# Mutations in an antibody Fv modelled against archaeal ribosomal protein eL33

The target is the archaeal large ribosomal subunit protein eL33: MEGTIVNFRRNSTGQRTNHLIITVKDVDNKEKASKLVGKKVTYNTGKKDMIGKVNAIHGNKGAVRAVFETGLPGQCLGKKVKVDKIETFLY

The starting Fv has heavy (HC) and light (LC) chains, each numbered sequentially: VH: EVQLVESGGGLVQPGGSLRLSCAASGYTSDEYLMNWVRQAPGKGLEWVGRIPMDDGVTQYSGKFKGRFTISADTSKNTAYLQMNSLRAEDTAVYYCARSDLLSIYQNLVWGQGTLVTVSS VL: DIQMTQSPSSLSASVGDRVTITCRSSQSLFFFKGKYNLEWYQQKPGKAPKLLIYKASSLESGVPSRFSGSGSGTDFTLTISSLQPEDFATYYCFQGSGLPYTFGQGTKVEIK

Modelled complex:
Amino acid sequence: MEGTIVNFRRNSTGQRTNHLIITVKDVDNKEKASKLVGKKVTYNTGKKDMIGKVNAIHGNKGAVRAVFETGLPGQCLGKKVKVDKIETFLY
Amino acid sequence: EVQLVESGGGLVQPGGSLRLSCAASGYTSDEYLMNWVRQAPGKGLEWVGRIPMDDGVTQYSGKFKGRFTISADTSKNTAYLQMNSLRAEDTAVYYCARSDLLSIYQNLVWGQGTLVTVSS
Amino acid sequence: DIQMTQSPSSLSASVGDRVTITCRSSQSLFFFKGKYNLEWYQQKPGKAPKLLIYKASSLESGVPSRFSGSGSGTDFTLTISSLQPEDFATYYCFQGSGLPYTFGQGTKVEIK
């Protein structure tokens, strides 16, 4: 699935560069967004893949929050990410 | 050090309502999720739902069909569990448990629990 | 929903014994590069649960090294290498891979 980085999440003392708000193509409500919780998010910097996880729902219109292992550069705003939908079955 | 204290448990008749509170201390940040987890006497743990403490989009186990509502007052670092239309099967110890919004793992930190008994 | 099944439901053991508890999930808990959305919790009677293991195999700070976790995919194991008096408790596996979050039914570890 394709997503777009909208913003960094902020707290009362500043912004967290590893905590992002992401909109996801064709995900426009809380019910659809809730199915993304736990999924892997990948941002390619051109040099490497940065890995994150959808952690929570943001708002009522399908946005999600993603937490990345390391902080993302500010250049990521407006860029695309990959959100995995496929569960891996192992017998 | 974070401490979580549940309160509001007690005896209630079937069909009744009860509101539980979970007060957090030791942190000033709202960068966490508060989970509610219950445990019937002699039984296992059951996740009820959770709320991000910063802006309140809740998620629930579908088992409770809207009978339970989770809310928060972030100025008091307190989460609430409103339980309506209570049944005998809702008798349990109710725990609050926090997870870090900045972590990809849950790593729950638990309160002491509060007992809810639903009985005639 | 992801179902979590523990085995055994209870066991009796002596101080110093090696104890093994298994947990099986109905879906893979794989996240990324050997990391799994599987946690282990210990609960003593009348007390709240306490985190022991996260990522299936990472030991939480302050947890004794006699506890270890292993496994992959859908099959996970908690091991206590030399059981101590304070380890008599109920143990739960937990999945954080998808909502609703779910626990195993628990494994009670008893004296003898």

All structures and binding outcomes are predictions from modelled interfaces, not measurements.

(1) The binder is altered by HC Glu31Phe, and its predicted grip stays about the same. In CDR-H1, Glu31 hydrogen-bonds to target Asn11 and forms a salt bridge with Arg16, whereas Phe31 lies against target Arg9, Arg10 and His19. Neighbouring HC Asp30 gains contacts with target Asn11 and Ser12, which may help offset the lost polar bonds. The starting design remains the baseline.

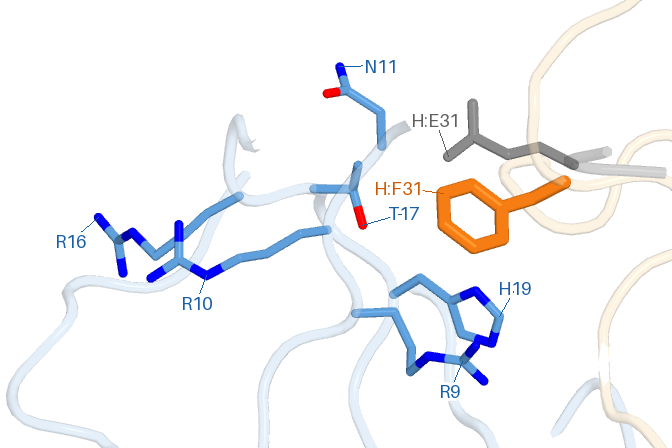
HC Glu31Phe near target Arg9, Asn11, Arg16 and His19, with the old side chain gray, the new one orange and target residues blue. Each close-up shows one of several predicted models, with close polar atoms joined by dashes; a bond that most other predictions lack is treated as absent in the text.

(2) Versus the baseline, the LC Asn37Asp and Gly96Asp variant is probably a much stronger binder. In CDR-L1, position 37 converts its hydrogen bond with target Lys53 into a salt bridge, while position 96 in CDR-L3 keeps its backbone hydrogen bond to that lysine. Negative charge around Lys53 plausibly explains the gain, although neither mutation is isolated. Both are carried forward.

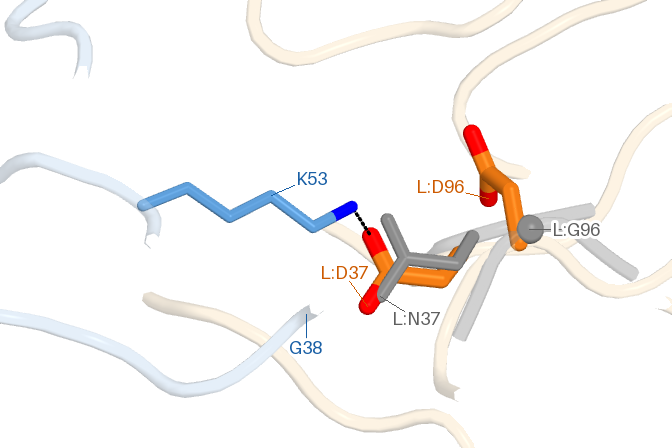
LC Asn37Asp and Gly96Asp with target Gly38 and Lys53.

(3) HC Ile104Val with LC Ser28Lys and Ser97Leu is predicted to reduce affinity sharply. The shorter Val104 in CDR-H3 keeps target Lys53 and Val67 but loses Glu69. LC Lys28 and Leu97 only graze the target, and LC Phe31 and Phe32 both lose target Lys40. Poorer packing may be responsible, and the baseline stands.

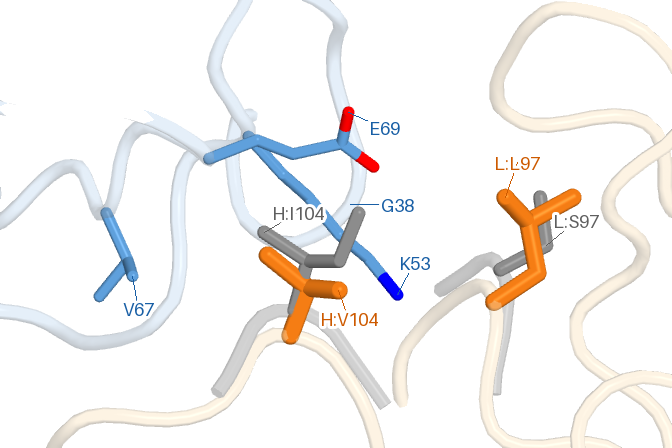
HC Ile104Val and LC Ser97Leu with target Gly38, Lys53, Val67 and Glu69.

(4) HC Ile104Val with LC Asp37Ala makes predicted binding weaker. Val104 here retains the contacts of isoleucine, but Ala37 cannot form the salt bridge and hardly reaches target Lys53. This is consistent with a need for negative charge at LC 37, though valine may share the cost. Neither mutation is kept.

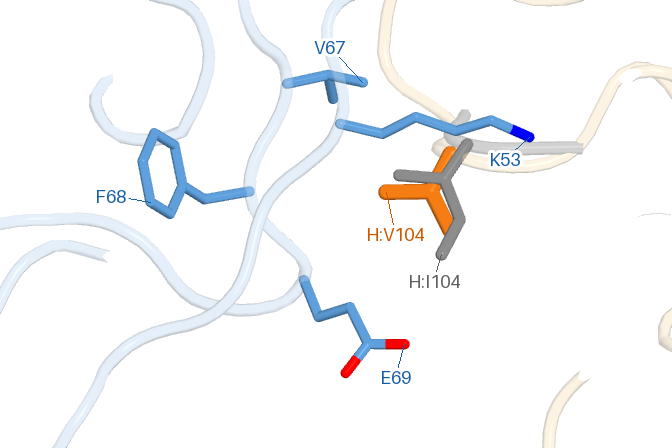
HC Ile104Val beside target Lys53, Val67 and Glu69.

(5) The binder is altered by HC Glu31Asp, HC Arg50Leu and LC Phe31Tyr, and its modelled grip loosens. Asp31 preserves the bonds to target Asn11 and Arg16, and Tyr31 adds target Gly52 to the ring's contacts with Lys40, Ile51 and Lys53. Leu50 in CDR-H2 gives up the arginine's hydrogen bond to the target Asn55 backbone, the clearest loss but not a proven cause. The baseline is unchanged.

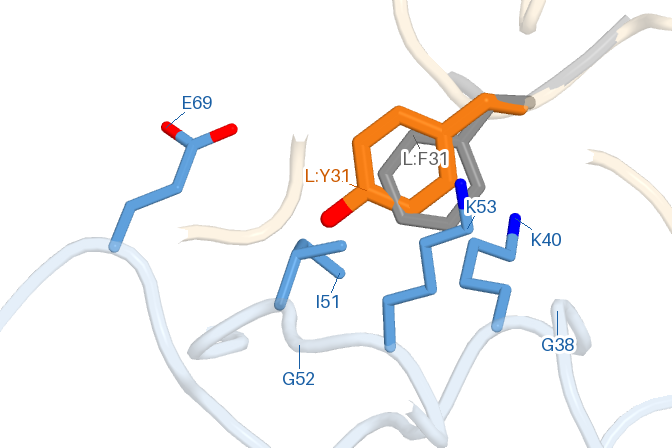
LC Phe31Tyr with target Lys40, Ile51, Gly52 and Lys53.

(6) Versus the baseline, the HC Ile104Val and LC Tyr101Asn variant is probably the weaker binder, and it is set aside. Val104 keeps its partners, Asn101 in CDR-L3 loses only a glancing contact with target Val37, and CDR-H2 even gains contacts. These changes do not explain the decline, although valine at HC 104 again accompanies one.

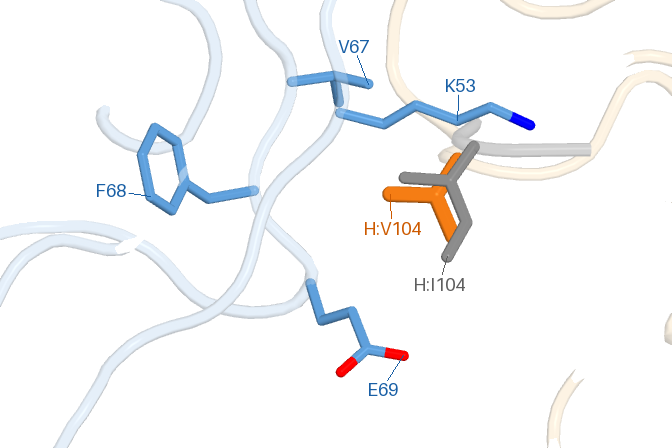
HC Ile104Val with target Lys53, Val67, Phe68 and Glu69.

(7) LC Gln27Met with LC Tyr101Val is predicted to roughly preserve affinity, leaving the baseline in place. The original residues merely brush target Glu87 and Val37, respectively, and neither replacement makes steady contact. The pose shifts: gains include a salt bridge from HC Asp55 to target Arg9, and losses include the HC Arg50 hydrogen bond. That bond therefore seems dispensable when other contacts compensate.

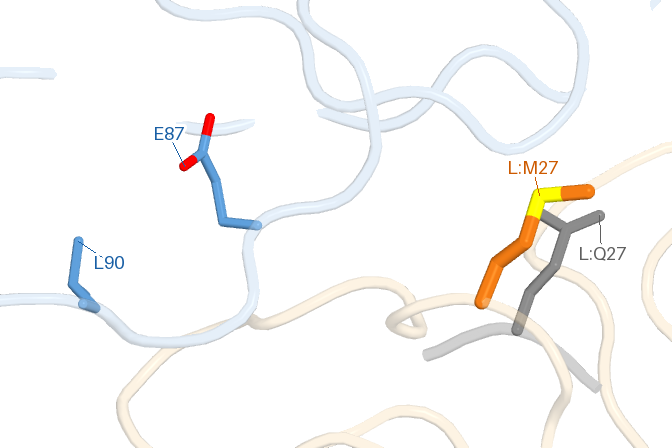
LC Gln27Met near target Glu87 and Leu90.

(8) LC Phe31Pro makes predicted binding far weaker, and the variant is dropped. Phe31 rests against target Lys40, Ile51 and Lys53, whereas the proline variant cannot be placed reliably on the target. Proline removes the aromatic surface and constrains the backbone, either of which could disrupt CDR-L1 binding.

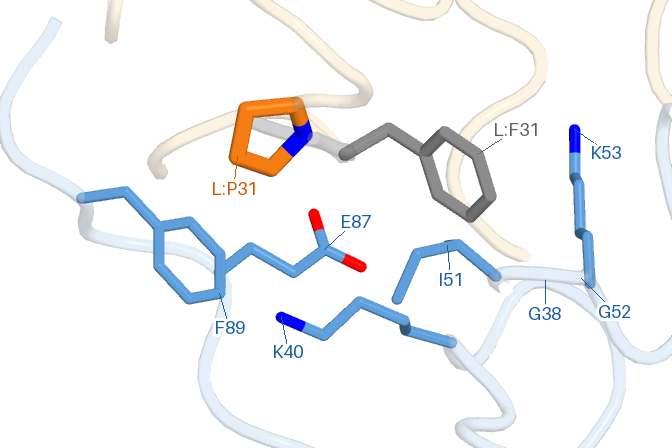
LC Phe31Pro with target Lys40, Ile51, Gly52 and Lys53.

(9) The binder is altered by HC Glu31Gln and LC Asp37Tyr, and its predicted grip loosens greatly. The mutations remove the charges paired with target Arg16 and Lys53, and the modelled complex is too uncertain to assign new contacts. Because HC 31 tolerates an uncharged residue in variant 1, the bulky tyrosine is the likelier cause. The baseline stands.

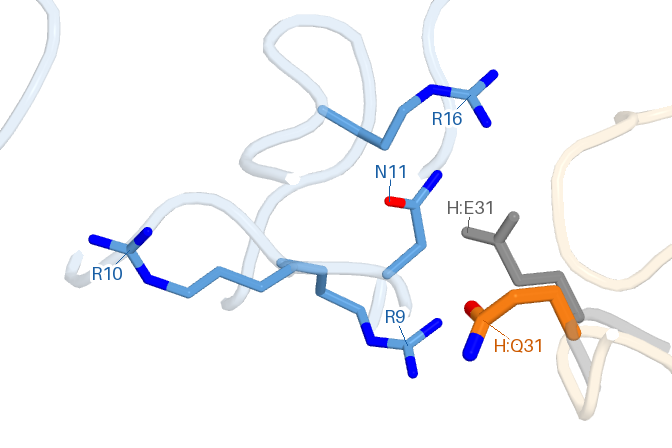
HC Glu31Gln near target Arg9, Arg10, Asn11 and Arg16.

(10) Versus the baseline, the HC Ile104Leu variant is probably the stronger binder, and it becomes the new baseline. Leucine keeps the backbone hydrogen bond to target Lys53 and the packing against Lys53, Val67 and Glu69, while LC Asp96 loses its backbone bond to Lys53. The contacts do not explain the gain. Leucine branches farther from the backbone than isoleucine or valine and may fit this surface better.

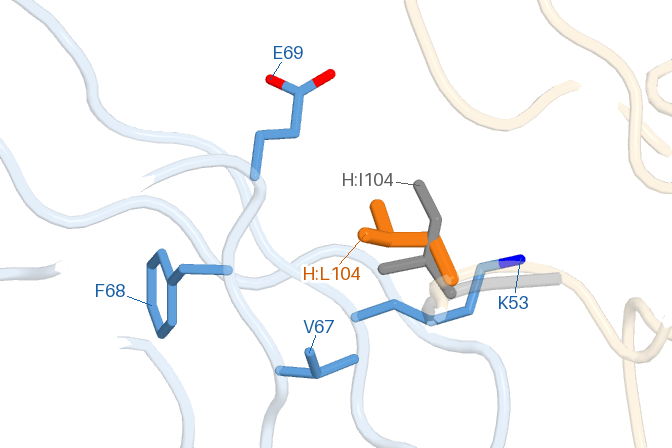
HC Ile104Leu beside target Lys53, Val67 and Glu69.

(11) HC Pro52Leu, HC Leu101Phe and LC Phe32Leu together are predicted to reduce affinity, and none is kept. Leu52 settles against target Ala56 and Arg65, Phe101 extends its packing from target His19 to Asn55, Ala56 and Arg65, and Leu32 retains target Lys40 and Ile51. More contact evidently does not ensure a better prediction. The enlarged HC side chains may crowd the same patch.

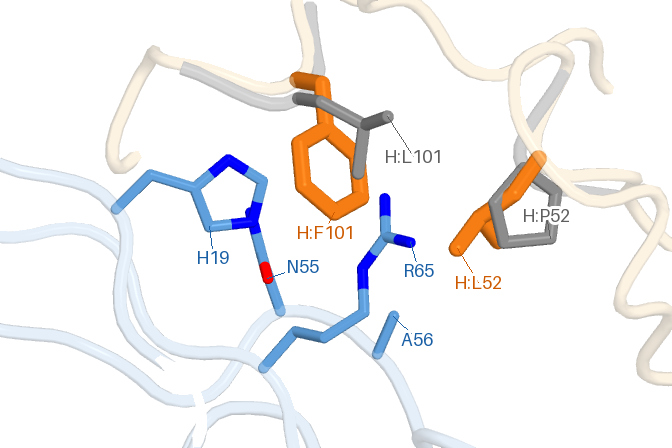
HC Leu101Phe and Pro52Leu with target His19, Asn55, Ala56 and Arg65.

(12) HC Leu33Pro with HC Asp54Gln makes predicted binding weaker. Pro33 loses a marginal contact with target Asn55, and neutral Gln54 trades salt bridges with target Arg9 and Arg65 for a backbone hydrogen bond to Arg65. The HC Asp55 salt bridge and the HC Leu101 backbone bond also disappear. Lost charge pairing is a plausible cause, though proline may also distort CDR-H1. The baseline is retained.

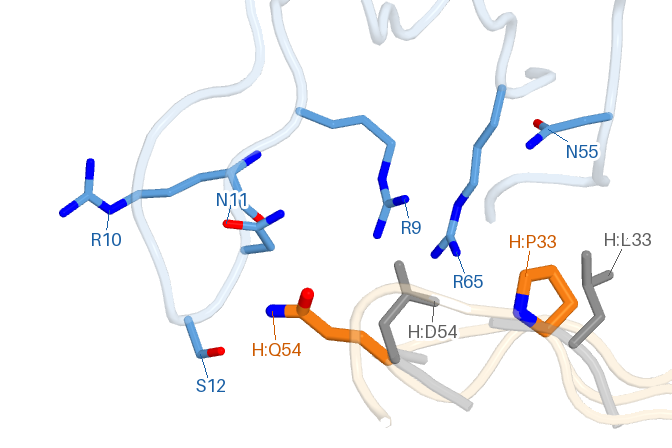
HC Asp54Gln and Leu33Pro with target Arg9, Asn55 and Arg65.

(13) The binder is altered by LC Phe31Trp, and its modelled grip loosens. Tryptophan keeps target Ile51 and Lys53 but loses Lys40, and HC Leu104 no longer packs against target Lys53 or Glu69. The larger ring appears to disturb the site where both chains meet Lys53, and phenylalanine stays.

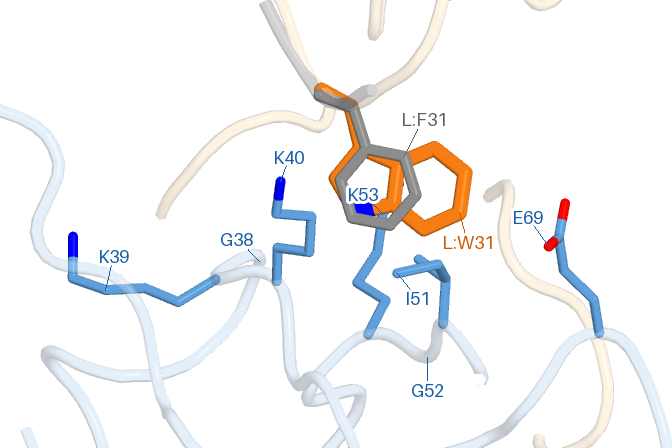
LC Phe31Trp with target Lys40, Ile51, Lys53 and Glu69.

(14) Versus the baseline, the HC Gln59Tyr, HC Leu101Ser and LC Phe30Leu variant is probably the stronger binder. Position 59 in CDR-H2 switches from target Ile57 to helical Ser34. Ser101 gives up target His19 but keeps the backbone bond to Asn55, and Leu30 loses a faint contact with target Glu87. HC Asp55 exchanges its salt bridge with target Arg65 for a backbone bond. No single change clearly explains the gain, and all three mutations enter the baseline.

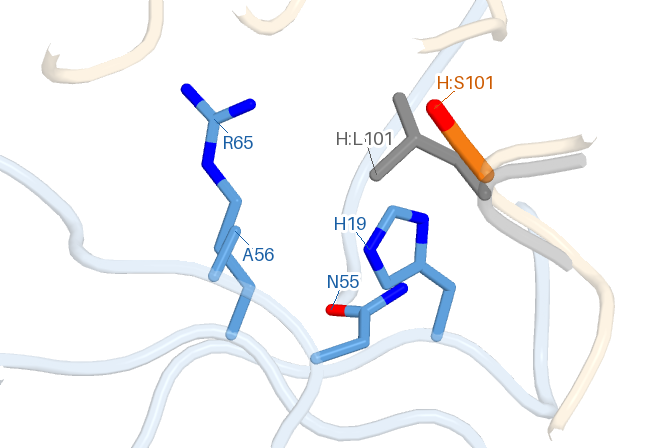
HC Leu101Ser with target His19, Asn55, Ala56 and Arg65.

(15) HC Glu31Phe, HC Asp55Arg and LC Leu30Phe together are predicted to reduce affinity, and they are not adopted. Phe31 replaces the polar bonds to target Asn11 and Arg16 with packing against Arg9, Arg10, Asn11 and His19, while LC 30 remains without steady contact. Arg55 keeps the backbone bond to target Arg65 but brings like charges together. Since Glu31Phe alone is neutral in variant 1, repulsion is a reasonable suspect.

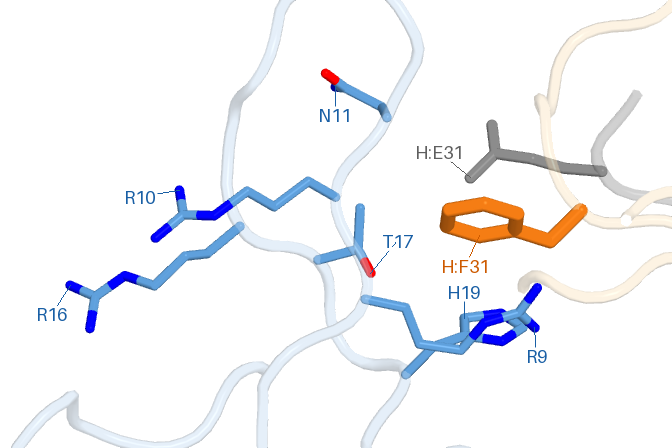
HC Glu31Phe near target Arg9, Arg10, Asn11, Arg16 and His19.

The best design overall is variant 14, predicted with a confident interface to bind far more strongly than the start. It carries HC Gln59Tyr, Leu101Ser and Ile104Leu, and LC Phe30Leu, Asn37Asp and Gly96Asp.

Its sequence is: VH: EVQLVESGGGLVQPGGSLRLSCAASGYTSDEYLMNWVRQAPGKGLEWVGRIPMDDGVTYYSGKFKGRFTISADTSKNTAYLQMNSLRAEDTAVYYCARSDSLSLYQNLVWGQGTLVTVSS VL: DIQMTQSPSSLSASVGDRVTITCRSSQSLLFFKGKYDLEWYQQKPGKAPKLLIYKASSLESGVPSRFSGSGSGTDFTLTISSLQPEDFATYYCFQDSGLPYTFGQGTKVEIK

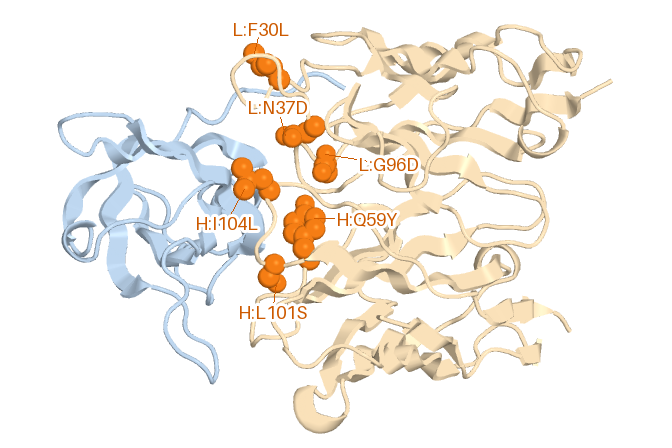
The final complex, with the target pale blue, the binder pale orange and side chains that differ from the start as orange spheres.

The predictions favor acidic residues facing the target's basic ones: LC Asp37 at Lys53, introduced together with LC Asp96, and HC Asp54 at Arg9 and Arg65. HC Glu31 pairs with target Arg16 but appears more replaceable, and LC Lys35 complements target Glu69. Around target Lys53, the best-supported packing residues are leucine at HC 104 and phenylalanine at LC 31, each tested by single mutation. Target Asn55 hydrogen-bonds with HC Arg50 and the backbone of HC 101, where a small side chain suffices.

The predictions argue against proline or tryptophan at LC 31. With less certainty, because the mutations come in combination, they also disfavor neutral residues at LC 37 or HC 54, arginine at HC 55, valine at HC 104, and added bulk at HC 52 and 101.